The target is SdpR, a transcriptional repressor from Clostridia; this sequence may cover just one domain: MDLMQVIKALADETRIRMINILRGGDLCVCELETILNINQSNASRHLVKLTNADILKFYKVAKYVYYKINQDALSEFPFLKDIIEKETAKLKMCLADNERLAKYRNSGLSCDDLKVGKSCFK

The starting binder is a nanobody: QVQLQESGGGLVQPGGSLRLSCAASGFTFSLFYMSWVRQAPGEGREWVSDISWFGGFKFYADSVKGRFTIARDNVKNTLYLLMDSLKSDDTAVYYCARQEHPIFHEHGIYDHWGQGTQVTVSS

This is the structural model for those sequences.
Amino acid sequence: MDLMQVIKALADETRIRMINILRGGDLCVCELETILNINQSNASRHLVKLTNADILKFYKVAKYVYYKINQDALSEFPFLKDIIEKETAKLKMCLADNERLAKYRNSGLSCDDLKVGKSCFK
Amino acid sequence: QVQLQESGGGLVQPGGSLRLSCAASGFTFSLFYMSWVRQAPGEGREWVSDISWFGGFKFYADSVKGRFTIARDNVKNTLYLLMDSLKSDDTAVYYCARQEHPIFHEHGIYDHWGQGTQVTVSS
């Protein structure tokens, strides 16, 4: 894992927002799109950059790919823990994303529901 | 071998407080999301609360929000549930559970459970 690649991957508002809400749970692409209010091509582009930097991993459950924070990255670069646990919470957009994550969590909706166009947001 | 052992349950009056503990061993505790789940007599299991691996995110069922606080100590490998303003419908066996995958739809996929601790709220 390359330090400069990690730093470059963190140097984007959308990628910081993704990392922040992924602290709250493992999310499929539809959930990331819905909570962050971004489209599929935007989400995919950022997810590729984060996975190429080894900051995120992914796995399949049923027919969906879920993304998670790579905890090996936190062990290799301890400053990531401070960014992820402390500094993201101070960002206005991340505070708003946390509220949307909580609302989504409480909705009981799943990736299947989002795929057919259901939403707990306006 | 993964082990989860709950303690701190008991009989308490309505409006009272309890602190539940869950001692974890046999795995690296700080790598896992942890949960409290409860089961009242004759009912299915009800999710109560989740906590992320370092405690940065905490989620609560609507029925306990504002009254219960989840916490963890990754040095002591212990999960906690602080329960305030207890009501009779909080009476249940409370289980500590480890999440394999913290996926919201199912409130996580639990791969290990403790034996439970009884909480009884009665006047």
């Amino acid at each position: 894992m390359d330090l400069m690649q990690v730093i470059k991957a963190l140097a984007d508002e959308t990628r910081i927002r993704m990392i922040n809400i992924l602290r709250g749970g493992d999310l499929c692409v539809c959930e990331l799109e819905t909570i962050l209010n971004i489209n599929q091509s935007n989400a995919s582009r950022h997810l590729v950059k984060l996975t190429n930097a080894d900051i995120l991993k992914f796995y399949k459950v049923a027919k969906y790919v879920y993304y998670k924070i790579n905890q090996d990255a936190l062990s290799e670069f301890p400053f990531l823990k401070d960014i992820i646990e402390k500094e993201t919470a101070k960002l206005k957009m991340c505070l708003a994303d946390n509220e949307r994550l909580a609302k989504y969590r409480n909705s009981g909706l799943s990736c299947d529901d989002l795929k057919v166009g259901k939403s707990c947001f306006k | 071998q993964v082990q989860l052992q709950e303690s701190g349950g008991g009989l308490v009056q309505p409006g009272g407080s309890l602190r539940l503990s869950c001692a974890a061993s046999g795995f690296t505790f700080s790598l896992f999301y942890m949960s409290w789940v409860r089961q009242a007599p004759g009912e299915g299991r009800e999710w109560v609360s989740d906590i992320s691996w370092f405690g940065g995110f905490k989620f609560y069922a609507d029925s306990v929000k504002g009254r219960f606080t989840i916490a963890r100590d990754n040095v002591k490998n212990t999960l906690y549930l602080l329960m305030d303003s207890l009501k009779s419908d909080d009476t249940a066996v409370y289980y500590c559970a480890r999440q394999e995958h913290p996926i919201f739809h199912e409130h996580g996929i639990y791969d290990h459970w403790g034996q439970g601790t009884q909480v009884t709220v009665s006047s």

Numbering is sequential along each chain, without an antibody scheme. The site on SdpR centres on Arg23 through Leu27, with neighbouring strands supplying Tyr59, Val61, Tyr66 and Lys68, and helices supplying Gln71, Glu85 and Arg105. Nothing here is measured: the structures and all effects on binding are model predictions. Each design modifies the best one so far, called the reference.

## Design 1: D50Y and I103V

Binder Asp50 in CDR2 forms a salt bridge with target Arg105, while Ile103 in CDR3 rests against target Tyr59, Val61 and Tyr66. Predicted affinity falls sharply, and no reliable pose emerges. Losing the charge pair or shrinking the hydrophobic contact could be responsible.

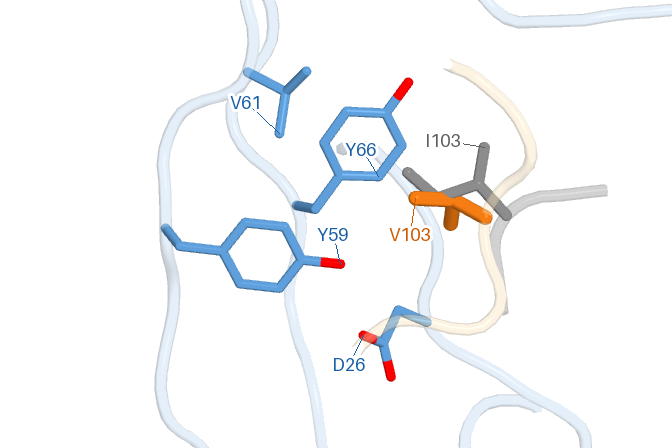
I103V beside target Tyr59, Val61 and Tyr66, with the old side chain gray, the new one orange and target residues blue. Here and below, any dashes link polar atoms that lie close in one sampled model; the text goes by what most predictions agree on, which may be fewer bonds.

## Design 2: Y33H and S52R

In CDR1, Tyr33 hydrogen-bonds to the target backbone at Leu22 and Arg23; Ser52 in CDR2 grazes target Arg23. The pair comes out far behind in the prediction, without a dependable placement. One possible cause is repulsion between the new arginine and target Arg23.

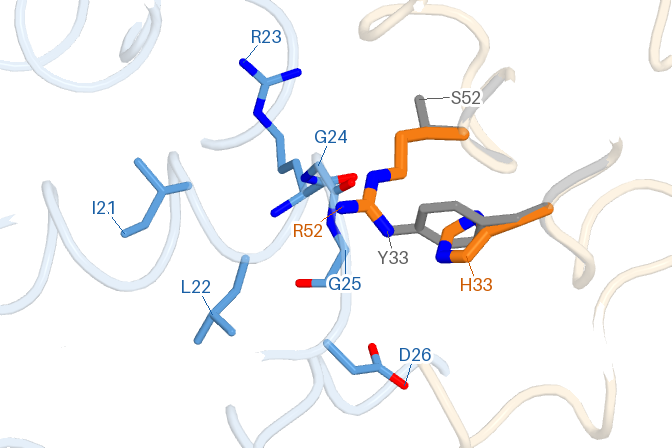
Y33H and S52R overlaid on the reference pose, near target Ile21 through Asp26.

## Design 3: S52E and F54V

Binder Ser52 lies near target Arg23, and its CDR2 neighbour Phe54 contacts target Lys81 and Glu85. The modelled interaction gets much weaker. Glu52 forms a salt bridge with target Arg23, while Val54 keeps only the Glu85 contact, suggesting that the charge pair cannot compensate for the missing ring.

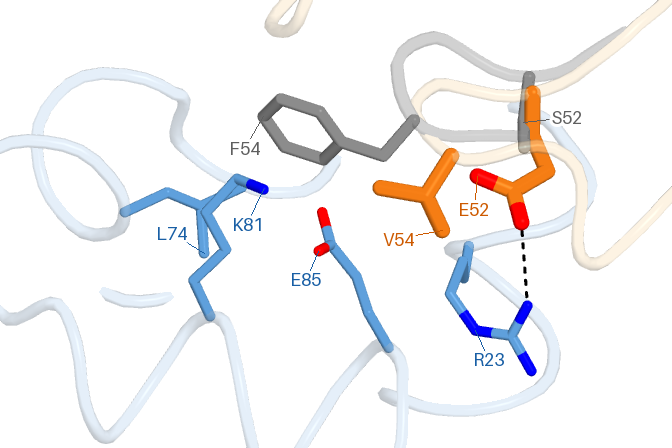
S52E and F54V with target Arg23, Lys81 and Glu85.

## Design 4: L31S

Leu31 in CDR1 hydrogen-bonds through its backbone to target Gln71. With serine here, predicted affinity rises, making this the reference. Ser31 sits against target Gln71, binder Trp53 and Phe54 gain packing with target Glu85 and Arg23 respectively, and binder Glu100 bonds through its backbone to target Lys68. Some other packing disappears, but the smaller side chain may let the loops settle better.

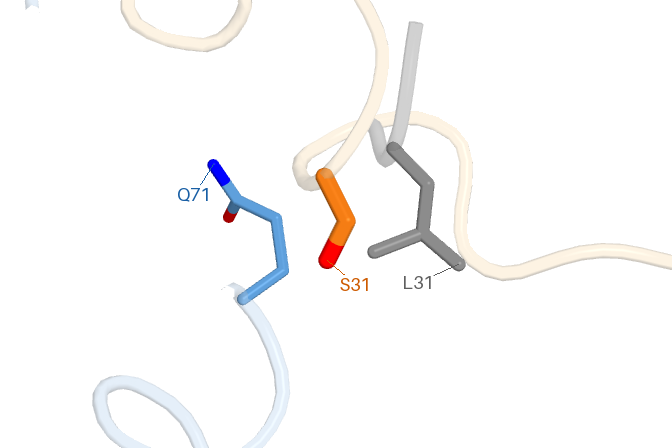
L31S next to target Gln71.

## Design 5: Y33F and F104Y

Binder Tyr33 bonds to the backbone of target Leu22, Arg23 and Gly25. Phe104 in CDR3 touches target Gly24, Gly25, Leu27, Leu101, Tyr104 and Arg105. The modelled interface deteriorates. Phe33 packs without those bonds, the new tyrosine retains only target Arg105, and binder Trp53 loses target Leu74 and Glu85. The added hydroxyl may fit poorly, though neither replacement is isolated.

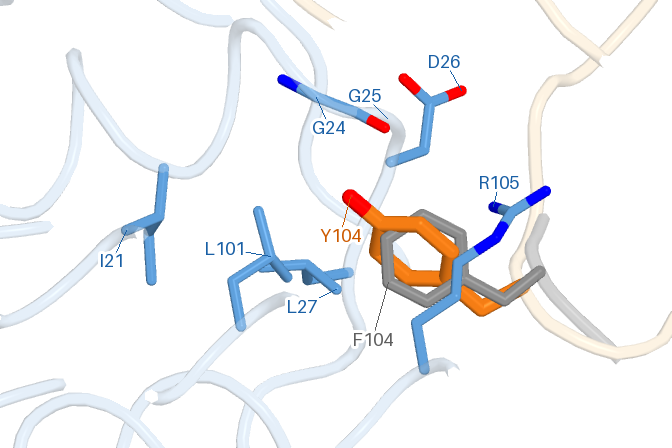
F104Y among target Gly24, Leu27, Leu101 and Arg105.

## Design 6: S52G and F59I

Within CDR2, Ser52 brushes target Arg23 and Phe59 lies against target Arg105. Predicted affinity drops steeply. The pose shifts, putting Ile59 against target Leu101 and Ala102 and separating binder Trp53 from target Arg23. Glycine's flexibility or the loss of a ring beside arginine may unsettle the loop.

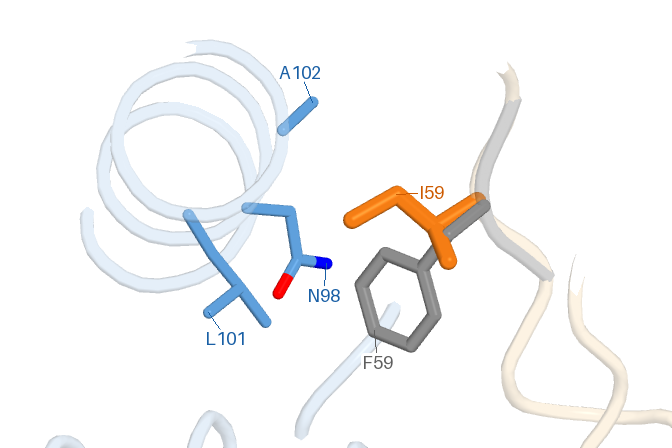
F59I near target Asn98, Leu101 and Ala102, with the old binder overlaid on the new pose.

## Design 7: W53E and H101Q

Binder Trp53 spans target Arg23, Ile69, Gln71, Leu74, Ile84 and Glu85, hydrogen-bonding to the last. His101 in CDR3 contacts target Tyr59 and bonds to Lys68. This design lands far behind in the prediction, with no trustworthy pose. Glutamate probably suits the partly hydrophobic surface beside target Glu85 poorly, although Gln101 may contribute.

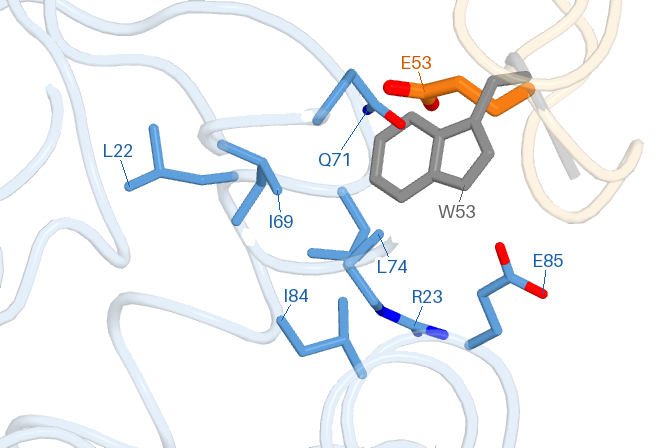
W53E on the reference pose, with target Arg23, Ile69, Leu74 and Glu85.

## Design 8: F54G and I103F

Binder Phe54 leans on target Arg23 and Glu85, and Ile103 covers the target's Tyr59, Val61 and Tyr66 patch. The modelled interaction weakens greatly, leaving the pose uncertain. Glycine removes a packing surface, while phenylalanine could crowd the strand patch.

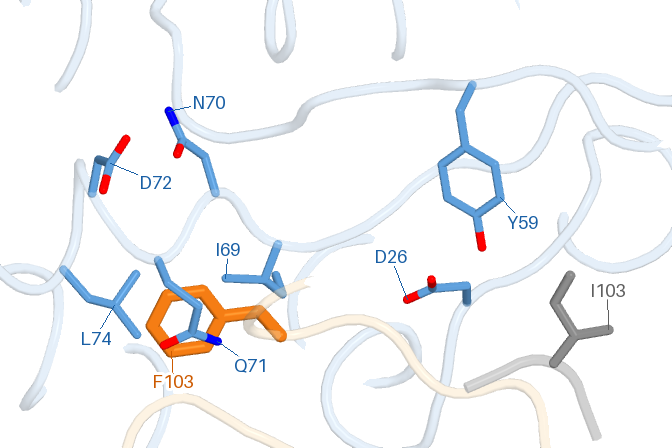
I103F on the reference pose, with target Asp26, Tyr59 and Ile69.

## Design 9: Y33W and G108S

Binder Tyr33 covers target Gly24 and Gly25 and bonds to nearby backbone; the binder's Gly108, in CDR3, has no lasting target contact. The modelled interface improves, and both replacements join the reference. Trp33 covers the same glycines without the hydrogen bonds, and Ser108 remains unengaged. A broader ring may suit that exposed backbone, but an indirect serine effect is also possible.

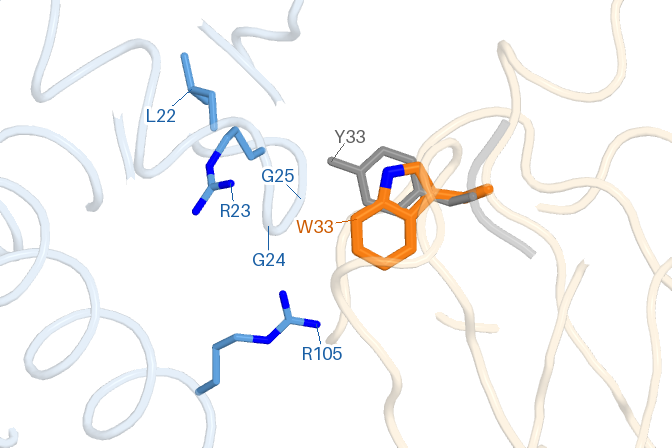
Y33W beside target Arg23, Gly24 and Gly25.

## Design 10: F57Y and F59E

In CDR2, Phe57 meets target Arg23 and Gly24, and Phe59 meets target Arg105. Predicted affinity falls a long way, and the binder cannot be placed reliably. Although glutamate could pair with arginine, this surface may prefer nonpolar rings.

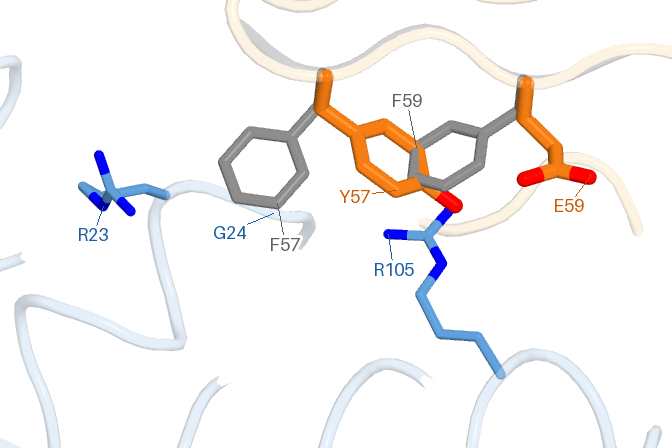
F57Y and F59E on the reference pose, with target Arg23, Gly24 and Arg105.

## Design 11: S30I and F54S

Ser30 in CDR1 skims target Gln71, while binder Phe54 contacts target Arg23 and Glu85. The result is a much weaker modelled interaction with no settled pose. Lost aromatic packing is a plausible cause, though Ile30 may also matter.

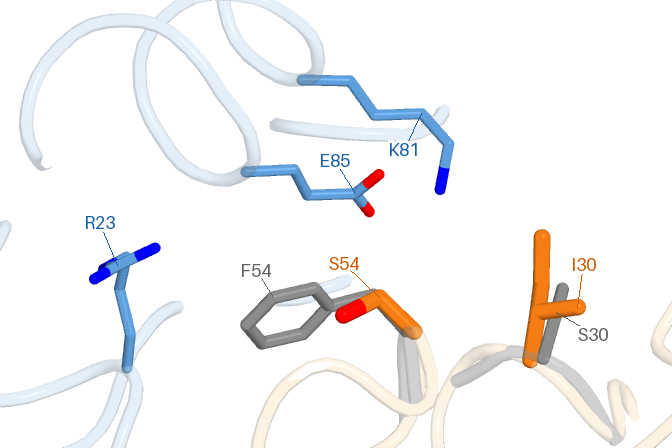
S30I and F54S on the reference pose, with target Arg23, Lys81 and Glu85.

## Design 12: P102A and F104P

In CDR3, Pro102 touches target Asp26 and shares a backbone-to-backbone hydrogen bond with it; Phe104 now contacts only target Arg105. The pair comes out ahead in the prediction and becomes the reference. Ala102 keeps that bond and adds another to target Asp26, plausibly through the backbone NH that proline lacks. Pro104 retains the Arg105 contact and may stiffen the loop. Either could explain the gain.

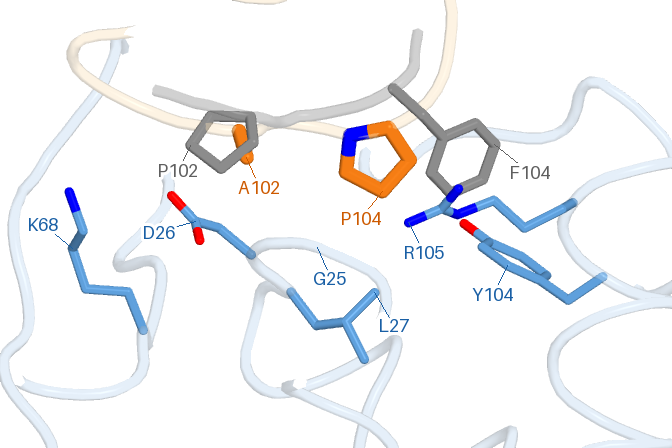
P102A and F104P with target Asp26, Leu27 and Arg105.

## Design 13: H101M

Binder His101 rests on target Tyr59 and hydrogen-bonds to Lys68. This replacement alone makes the modelled interface deteriorate badly. Met101 touches target Tyr59 and Val61 but loses the lysine bond, and binder His105 leaves target Arg105. Hydrophobic contact apparently cannot substitute for histidine's hydrogen-bond acceptor.

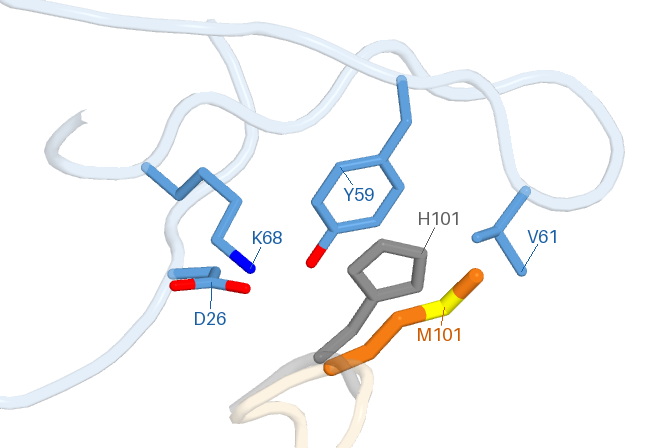
H101M with target Tyr59, Val61 and Lys68.

## Design 14: W33D and H101F

Binder Trp33 covers target Gly24 and Gly25, while His101 engages target Tyr59 and Lys68. Predicted affinity plunges. Asp33 approaches target Asp26, likely causing repulsion, and Phe101 keeps target Tyr59 but cannot replace the lysine bond. Binder Trp53 also slips off target Arg23 and Ile69.

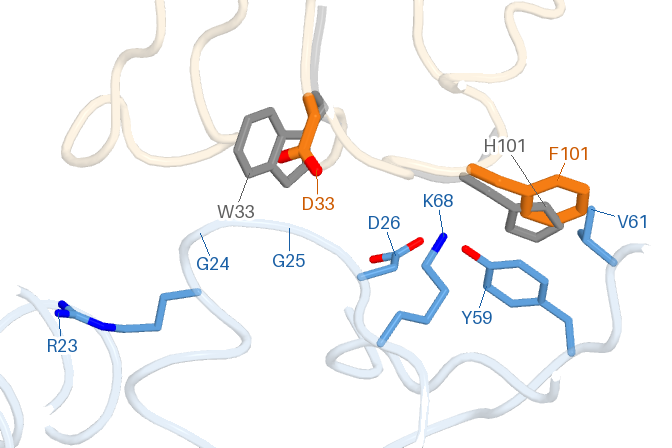
W33D and H101F with target Gly24, Asp26, Tyr59 and Lys68.

## Design 15: H101Y and H105G

Along CDR3, His101 contacts target Tyr59 and Lys68, and His105 touches target Arg105 and Gly108. The prediction puts this design far behind. Tyr101 reaches target Tyr59 and Val61, but neither it nor binder Glu100 bonds to target Lys68, and Gly105 makes no stable contact. These losses may add up.

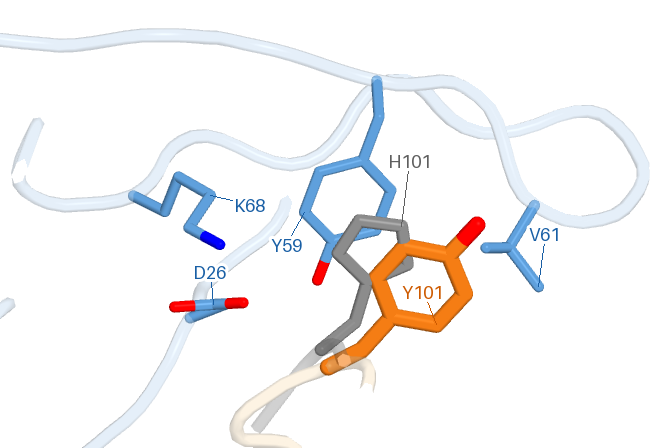
H101Y near target Tyr59, Val61 and Lys68.

## Design 16: F54N

Binder Phe54 lies across target Arg23 and Glu85. With asparagine, the modelled interaction becomes far weaker. Only the Glu85 contact survives, suggesting that the ring's packing against arginine, perhaps a cation–π interaction, matters.

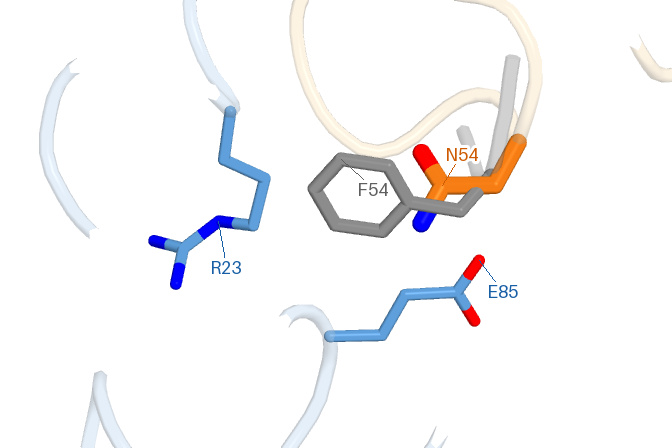
F54N with target Arg23 and Glu85.

## Design 17: S30M and F54I

Binder Ser30 just reaches target Gln71, and Phe54 contacts target Arg23 and Glu85. Predicted affinity falls heavily. Met30 only grazes target Lys81, Ile54 holds no steady contact, and hydrogen bonds to target Glu85 and Lys68 disappear. Hydrophobicity alone seems insufficient at binder position 54.

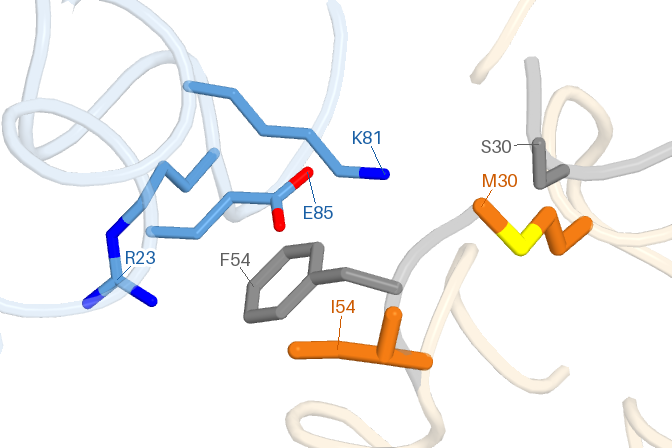
S30M and F54I with target Arg23, Lys81 and Glu85.

## What the predictions favor

The best overall is design 12, carrying L31S, Y33W, P102A, F104P and G108S, with predicted affinity far above the start: QVQLQESGGGLVQPGGSLRLSCAASGFTFSSFWMSWVRQAPGEGREWVSDISWFGGFKFYADSVKGRFTIARDNVKNTLYLLMDSLKSDDTAVYYCARQEHAIPHEHSIYDHWGQGTQVTVSS

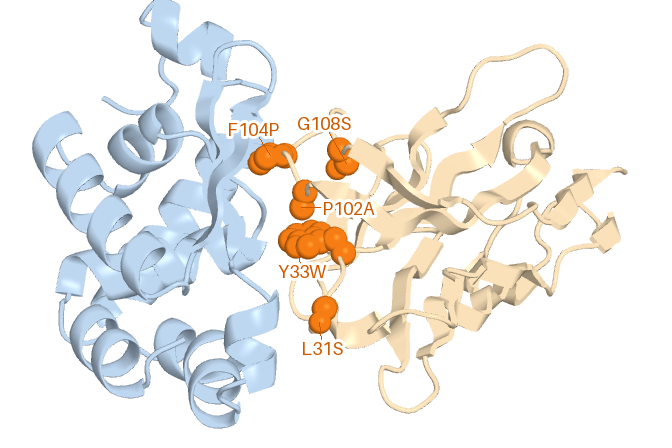
The final complex, with the target pale blue, the binder pale orange and side chains that differ from the start as orange spheres.

The predictions favor an aromatic face around target Arg23, Gly24 and Gly25, built from binder Trp33, Trp53, Phe54 and Phe57, with Phe59 against target Arg105. In CDR3, they favor histidine at 101 to bond with target Lys68, an available backbone at 102 for target Asp26, and hydrophobic Ile103 on the strand patch. Binder Pro104 and His105 complete the packing on target Arg105.

Single replacements give the clearest support to small Ser31, aromatic Phe54 and hydrogen-bonding His101; the other preferences rest on paired changes and modelled contacts. On the binder, the predictions argue against removing the ring at 54, trading histidine's bond for hydrophobic bulk at 101 and, less certainly, placing acids at 33, 53 or 59.